Biochemist: The target is a bacterial ORF6N domain-containing protein.

Target sequence: MKELIPVETIEKRIYLIRGQKIMLDRDLAELYEVETRVLNQAVQRNVERFPEDFMFSLNREEIMRISQIVISSGDPEKAPLKFSKNVSVFTEQGVAMLSSVLNSTRAIQVNIAIMRTFVKLREMLSANKELAHKLTLLEDRIEKHDGEIKVIFNAIRQLMTPPETKKRKIGFEVRESRPRYGASGRKRPR

Starting minibinder: SKLEELVREFNRKIREDDELIEEVEEAAKGNPGGQFLLEQFKIWYNYMKKKKKAKFRELLRKAAQ

Computed backbone of the complex, before any changes:
């Protein structure tokens, strides 16, 4: 049987989230040739084998981040990812555990190919620890600048807000501003 | 003007981020694993940069009214 999955095909489905290399439940299901629902049910029946460092659910921002990577790669069939509410992801060790709960020859062969891809990526990055450190610093710096840009946007909005008109005194003091009853008093001849 | 100062600060931060990405990209030459991860990061960064610039233009347009 010659069903070899190219390393490059698997590499395109590995993402970096929370400092960890992960794969999406639906991408794994496609590679294993099972429905995503079936994969997730098998995991659910064996949840004790998948602690947080093996499997976790993405938050909305993480789903959007991966969705942009998928769209840019020219895979329009995966564009609906950004509308998904539940996306589970598996780390390298999580994928290793999946072969034990799927129990098929296809899952074993796919799992071996995926593990080889993870090993290749690890070897490439470990050969240059300075580069791995630089990538972390890059992400931290841009996150800091994102926060500072939000402050700039707020400052621009404040320049468009009329000063002090929103801080008018309201309530008792305003109602107690006694209207001048004017000079309705009549002069009396003296 | 305060608005002109804020415009210069916004543009400076975008420029500094672009320059840092170029610096890391140069350092990643010859390292396919690093290039792979950087390309994924650049896709997200460029998407977010487009969004931030669009919001920035919207704010400036409103300020000109």
């Amino acid at each position: 049987m010659k069903e070899l999955i190219p390393v490059e095909t698997i590499e395109k489905r590995i993402y970096l989230i929370r400092g960890q290399k992960i794969m999406l439940d639906r991408d794994l299901a496609e590679l294993y040739e099972v429905e995503t629902r079936v994969l997730n049910q098998a995991v659910q029946r064996n949840v004790e084998r998948f602690p947080e460092d093996f499997m976790f659910s993405l938050n909305r921002e993480e789903i959007m981040r991966i969705s942009q990577i998928v769209i840019s790669s020219g895979d329009p069939e995966k564009a609906p990812l950004k509308f998904s509410k539940n996306v589970s992801v598996f780390t390298e060790q999580g994928v290793a555990m999946l072969s034990s709960v799927l129990n098929s020859t296809r899952a074993i062969q796919v799992n071996i190919a995926i593990m080889r891809t993870f090993v290749k990526l690890r070897e490439m990055l470990s050969a240059n620890k300075e580069l791995a450190h630089k990538l972390t610093l890059l992400e931290d710096r841009i996150e800091k600048h994102d926060g500072e840009i939000k402050v700039i946007f707020n400052a621009i909005r404040q320049l468009m807000t009329p000063p002090e008109t929103k801080k008018r005194k309201i309530g008792f003091e305003v109602r107690e501003s006694r209207p001048r009853y004017g000079a309705s008093g009549r002069k009396r001849p003296r | 003007s305060k608005l002109e100062e804020l415009v210069r600060e916004f543009n400076r931060k975008i420029r500094e981020d672009d320059e840092l990405i170029e610096e890391v990209e140069e350092a990643a030459k010859g390292n396919p694993g690093g290039q792979f991860l950087l390309e994924q990061f650049k896709i997200w960064y460029n998407y977010m940069k487009k969004k931030k610039k669009a919001k920035f233009r919207e704010l400036l347009r409103k300020a000109a009214q």

Structural biologist: Every structure and outcome here comes from computation, with no measured affinity behind it.

Biochemist: What does K52->E do to the binder?

Structural biologist: It is a predicted loss. K52, on the binder's second helix, forms a salt bridge with target D146 and lies against I149. Glutamate keeps the I149 contact and hydrogen bonds to target H145, but puts a negative charge beside D146. That repulsion probably outweighs the new bond.

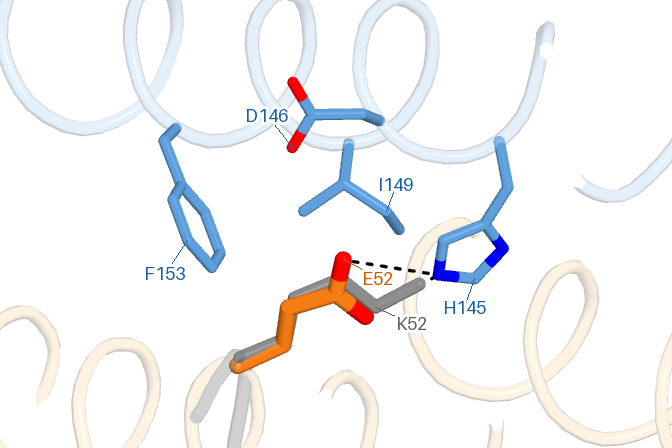
K52->E, with the old side chain in gray, the new one in orange, and target H145, D146, I149 and F153 in blue. These views use one predicted model apiece and draw its polar contacts as dashes; the text goes by what most predictions agree on, which may be fewer bonds.

Biochemist: And Q40->V, on the same helix?

Structural biologist: That is expected to hurt. Q40 hydrogen bonds to the backbone of target I14 and rests against Y15 and I69. Valine, short and nonpolar, retains only I69, while binder I43 loses its own contact with that residue.

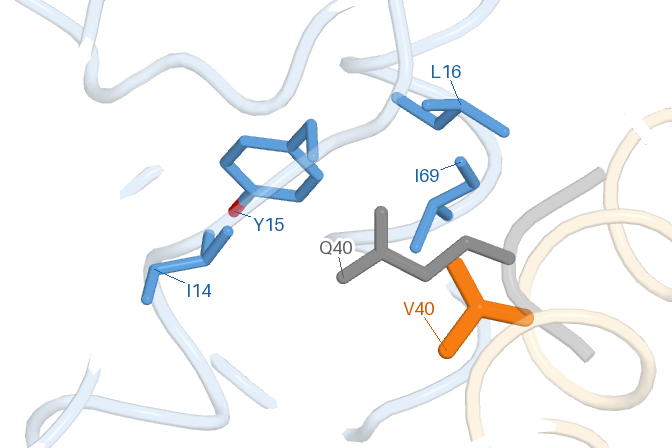
Q40->V beside target I14, Y15, L16 and I69.

Biochemist: What about E9->S, in the first helix?

Structural biologist: It is predicted to be harmless. Both side chains only graze target I152, so little seems to be at stake. The starting design remains the template, meaning the best so far, from which each mutant is made.

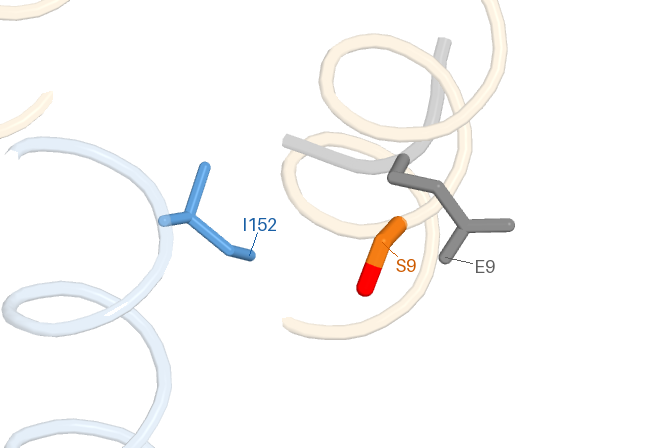
E9->S near target I152.

Biochemist: How does F36->L fare, in the second helix?

Structural biologist: This mutant is predicted to bind better, and it becomes the template. Phenylalanine touches target E11 and K12, whereas leucine touches only E11. A bulky ring may fit poorly beside these charged residues, but the contacts alone don't explain the gain.

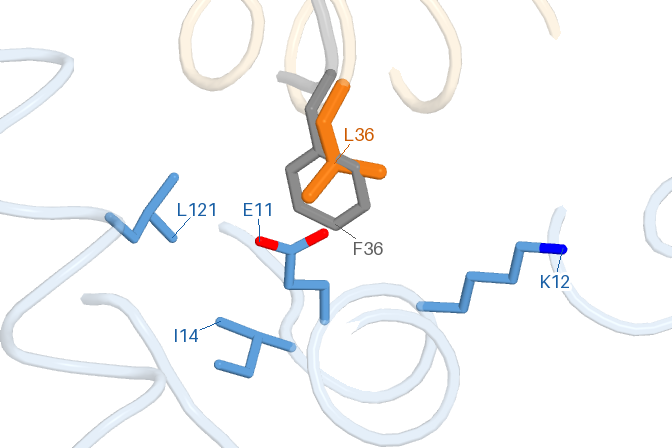
F36->L with target E11, K12, I14 and L121.

Biochemist: With L36 in place, what does K52->E do?

Structural biologist: Again it is expected to hurt. The salt bridge to target D146 gives way to a pairing of like charges, despite a hydrogen bond to H145. As before, binder D17 gains a salt bridge to target R141 but loses its packing against I142 and H145.

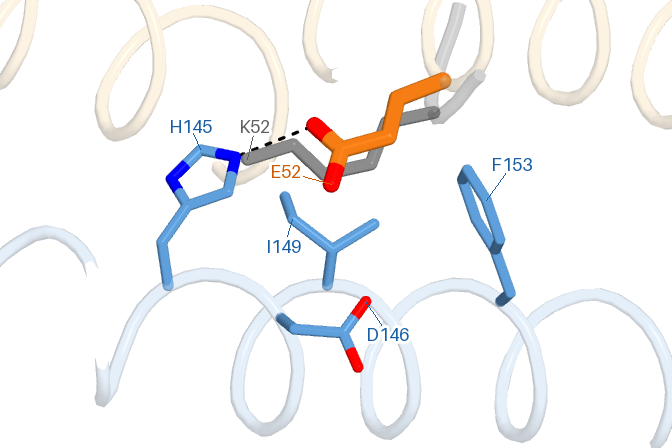
K52->E among target H145, D146, I149 and F153.

Biochemist: What happens with Y47->A?

Structural biologist: The mutant is expected to be a weaker binder. Y47, in the second helix, leans on target Q68. Alanine still reaches it, but presumably covers much less surface. Farther away, binder L37 and L38 lose hydrophobic contacts with target L125 and L135, respectively.

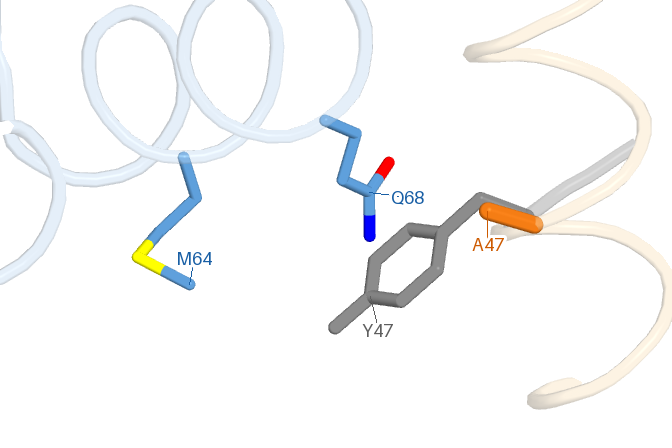
Y47->A next to target M64 and Q68.

Biochemist: And Q40->M?

Structural biologist: That is a large predicted loss. Methionine is about as long as glutamine but lacks its amide. It forfeits the backbone hydrogen bond and merely brushes target I14, Y15 and I69, and binder P32 comes away from target M124. Together with the valine mutant, this suggests that the site needs the polar group, and length alone is insufficient.

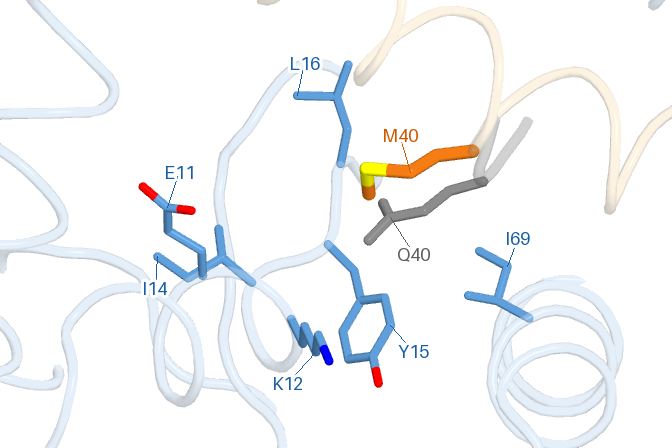
Q40->M with target E11, K12, I14, Y15, L16 and I69.

Biochemist: One helical turn along, what about I43->K?

Structural biologist: It is predicted to be harmful. Isoleucine sits against target I69 and S72. Lysine keeps S72 and adds a hydrogen bond to S73, but gives up I69, and binder L37 loses target L125. The new bond appears to be a poor trade for nonpolar packing.

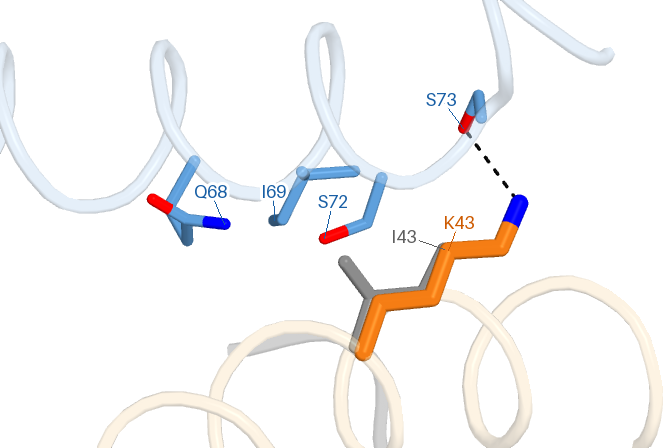
I43->K alongside target Q68, I69, S72 and S73.

Biochemist: How does L36->R compare with the template?

Structural biologist: Predicted binding is about the same, so leucine stays. Arginine keeps the contact with target E11 and adds a salt bridge to it, while packing elsewhere is both gained and lost. The position seems to accept either side chain, and an extra salt bridge need not bring a net benefit.

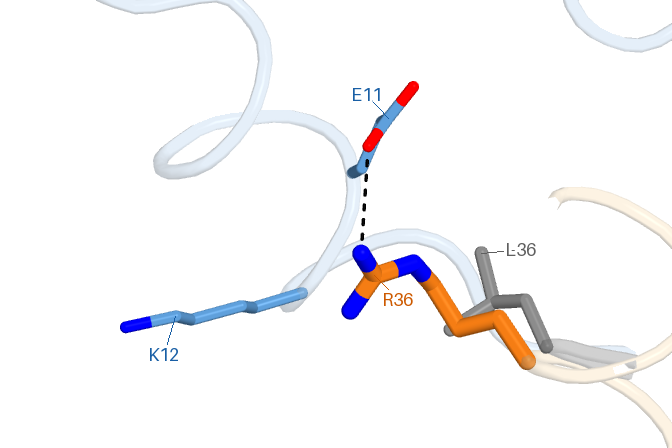
L36->R near target E11 and K12.

Biochemist: What does F41->Q do?

Structural biologist: It brings a predicted gain and joins L36 in the template. F41, in the second helix, lies against target L138, E139 and I142. Glutamine keeps L138 and hydrogen bonds to both E139 and the backbone of L135, so an amide may suit this partly polar patch better than a ring. Binder W44 also picks up target E61 and M64, although binder I21 loses I142.

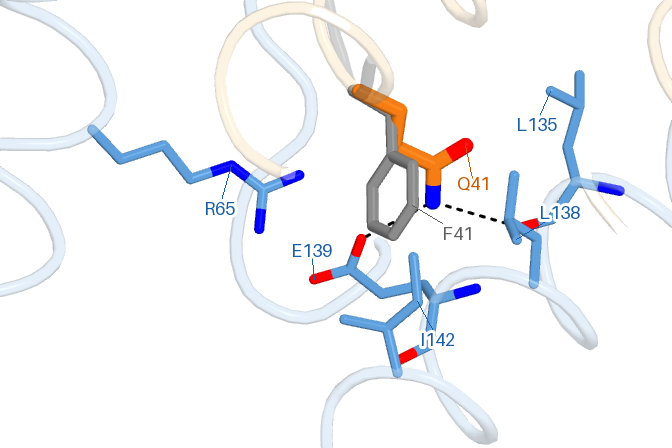
F41->Q among target R65, L135, L138, E139 and I142.

Biochemist: And K52->N?

Structural biologist: It is predicted to be neutral, and the template keeps lysine. Asparagine loses the salt bridge to target D146, retains I149 and adds F153, while binder Q41 loses its bond to target E139. Since the bridge can go without a net cost, glutamate's trouble here was probably its negative charge.

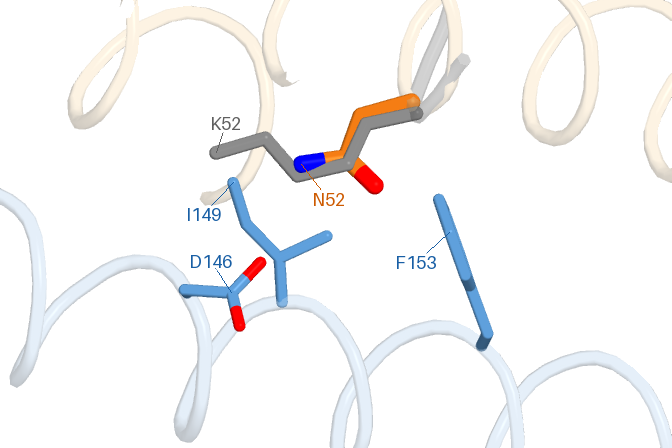
K52->N beside target D146, I149 and F153.

Biochemist: Back in the first helix, what about F10->S?

Structural biologist: This mutant is predicted to bind worse. The ring nestles against target I149 and F153, both hydrophobic, whereas small, polar serine makes no lasting contact. Binder L3 and K13 also lose target L159 and I152, respectively, so F10 may help seat this stretch of helix.

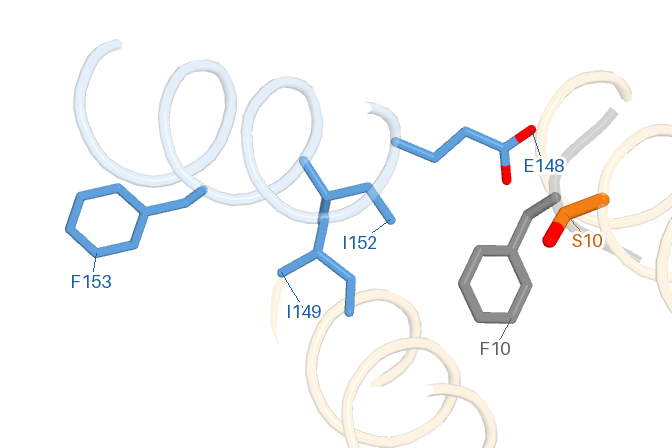
F10->S with target E148, I149, I152 and F153.

Biochemist: What comes of P32->F, at the start of the second helix?

Structural biologist: No real change is expected, and proline stays. Both residues touch target M124. Phenylalanine also reaches target E11, but laying a ring against that acidic residue apparently adds little.

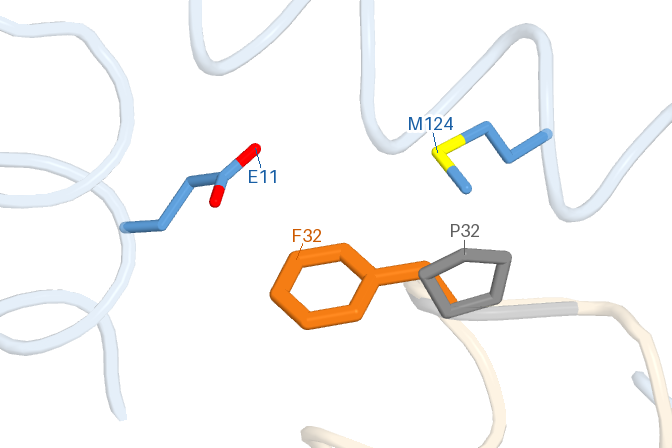
P32->F near target E11 and M124.

Biochemist: And M48->K, farther along that helix?

Structural biologist: It is expected to help, and it enters the template. Methionine has no consistent contact with the target. Lysine lies against target D146 and forms a salt bridge, joining binder K52 at that acid, and binder Y47 gains target M64. The likely benefit is that an idle position now supplies a complementary charge.

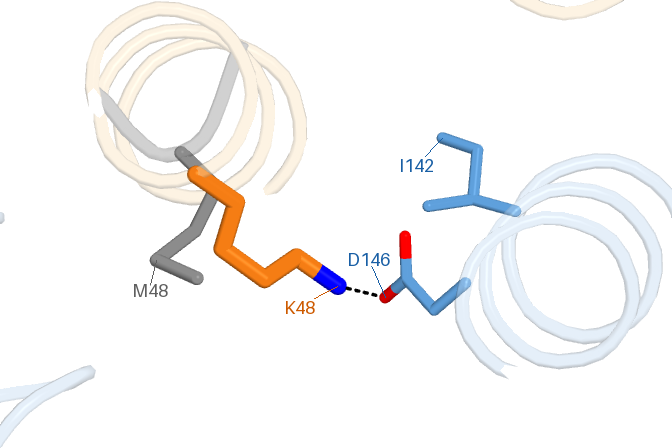
M48->K next to target I142 and D146.

Biochemist: How does I43->Q fare?

Structural biologist: It gives a predicted loss. In this template, isoleucine contacts target Q68, I69 and S72. Glutamine keeps the latter two and hydrogen bonds to S72, but drops Q68. Lysine and glutamine each add a hydrogen bond yet fall short, which suggests a preference for a branched, nonpolar side chain.

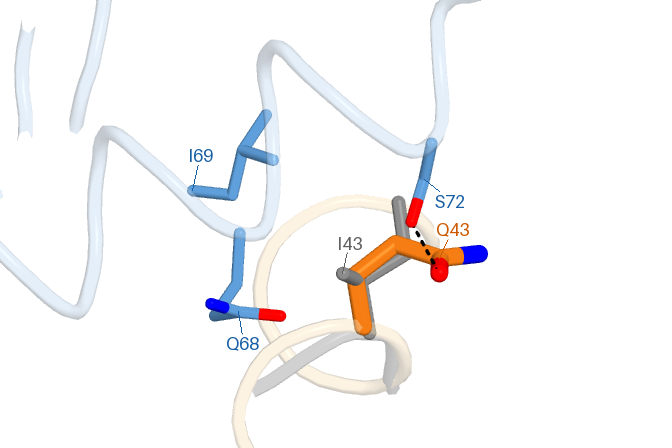
I43->Q alongside target Q68, I69 and S72.

Biochemist: What about A27->Y, late in the first helix?

Structural biologist: It is predicted to be harmless, without any gain, so it is not kept. Alanine touches target K134. Tyrosine does too, adding packing and a hydrogen bond with target E130. Meanwhile binder V24 loses target L135 and L138, which may cancel the benefit.

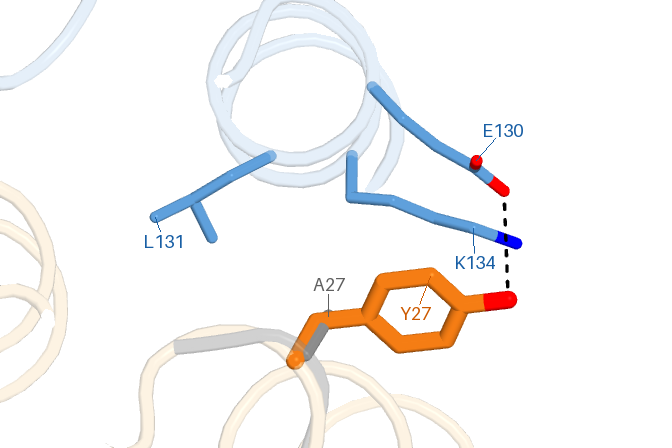
A27->Y with target E130, L131 and K134.

Biochemist: Which design is best overall?

Structural biologist: The one carrying F36->L, F41->Q and M48->K. It is expected to be a much stronger binder than the starting design, and its interface is modelled with confidence.

Final sequence: SKLEELVREFNRKIREDDELIEEVEEAAKGNPGGQLLLEQQKIWYNYKKKKKKAKFRELLRKAAQ

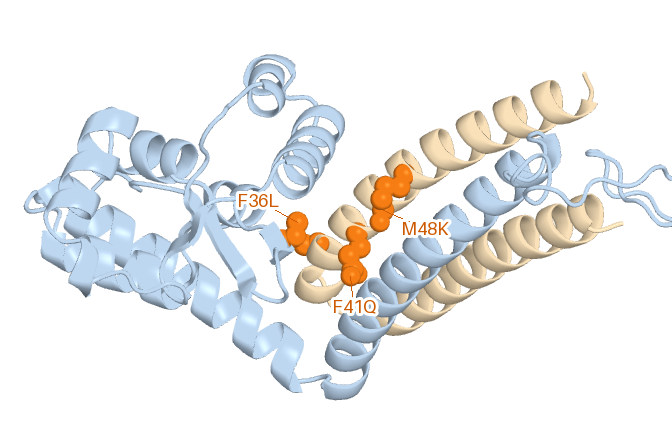
The final complex, with the target in pale blue, the binder in pale orange, and the mutated side chains L36, Q41 and K48 as orange spheres.

Biochemist: So what does this target want from a binder?

Structural biologist: The predictions favor two helices with a long hydrophobic face and well-placed polar groups. Binder L3, L6, F10, F56 and L59 cover the target's nonpolar surface from I149 to L159, while binder L20, V24, L37 and L38 meet target L125, L135 and L138. Of these, only F10 is probed by a mutation, and its ring is preferred to serine. Against the target helix bearing Q68 and I69, the models favor nonpolar I43 and bulky Y47, with W44 alongside.

Among the binder's polar positions, they favor glutamine at 40 and 41, where the amides reach the target backbone, and lysine at 48, facing target D146. Position 52 accepts lysine or asparagine, and position 36 does well with leucine or arginine in place of phenylalanine. Positions 9, 27 and 32 tolerate the one mutation each receives.

The predictions argue against an acid at 52, a nonpolar residue at 40, a polar or charged one at 43, and small replacements for the rings at 10 and 47.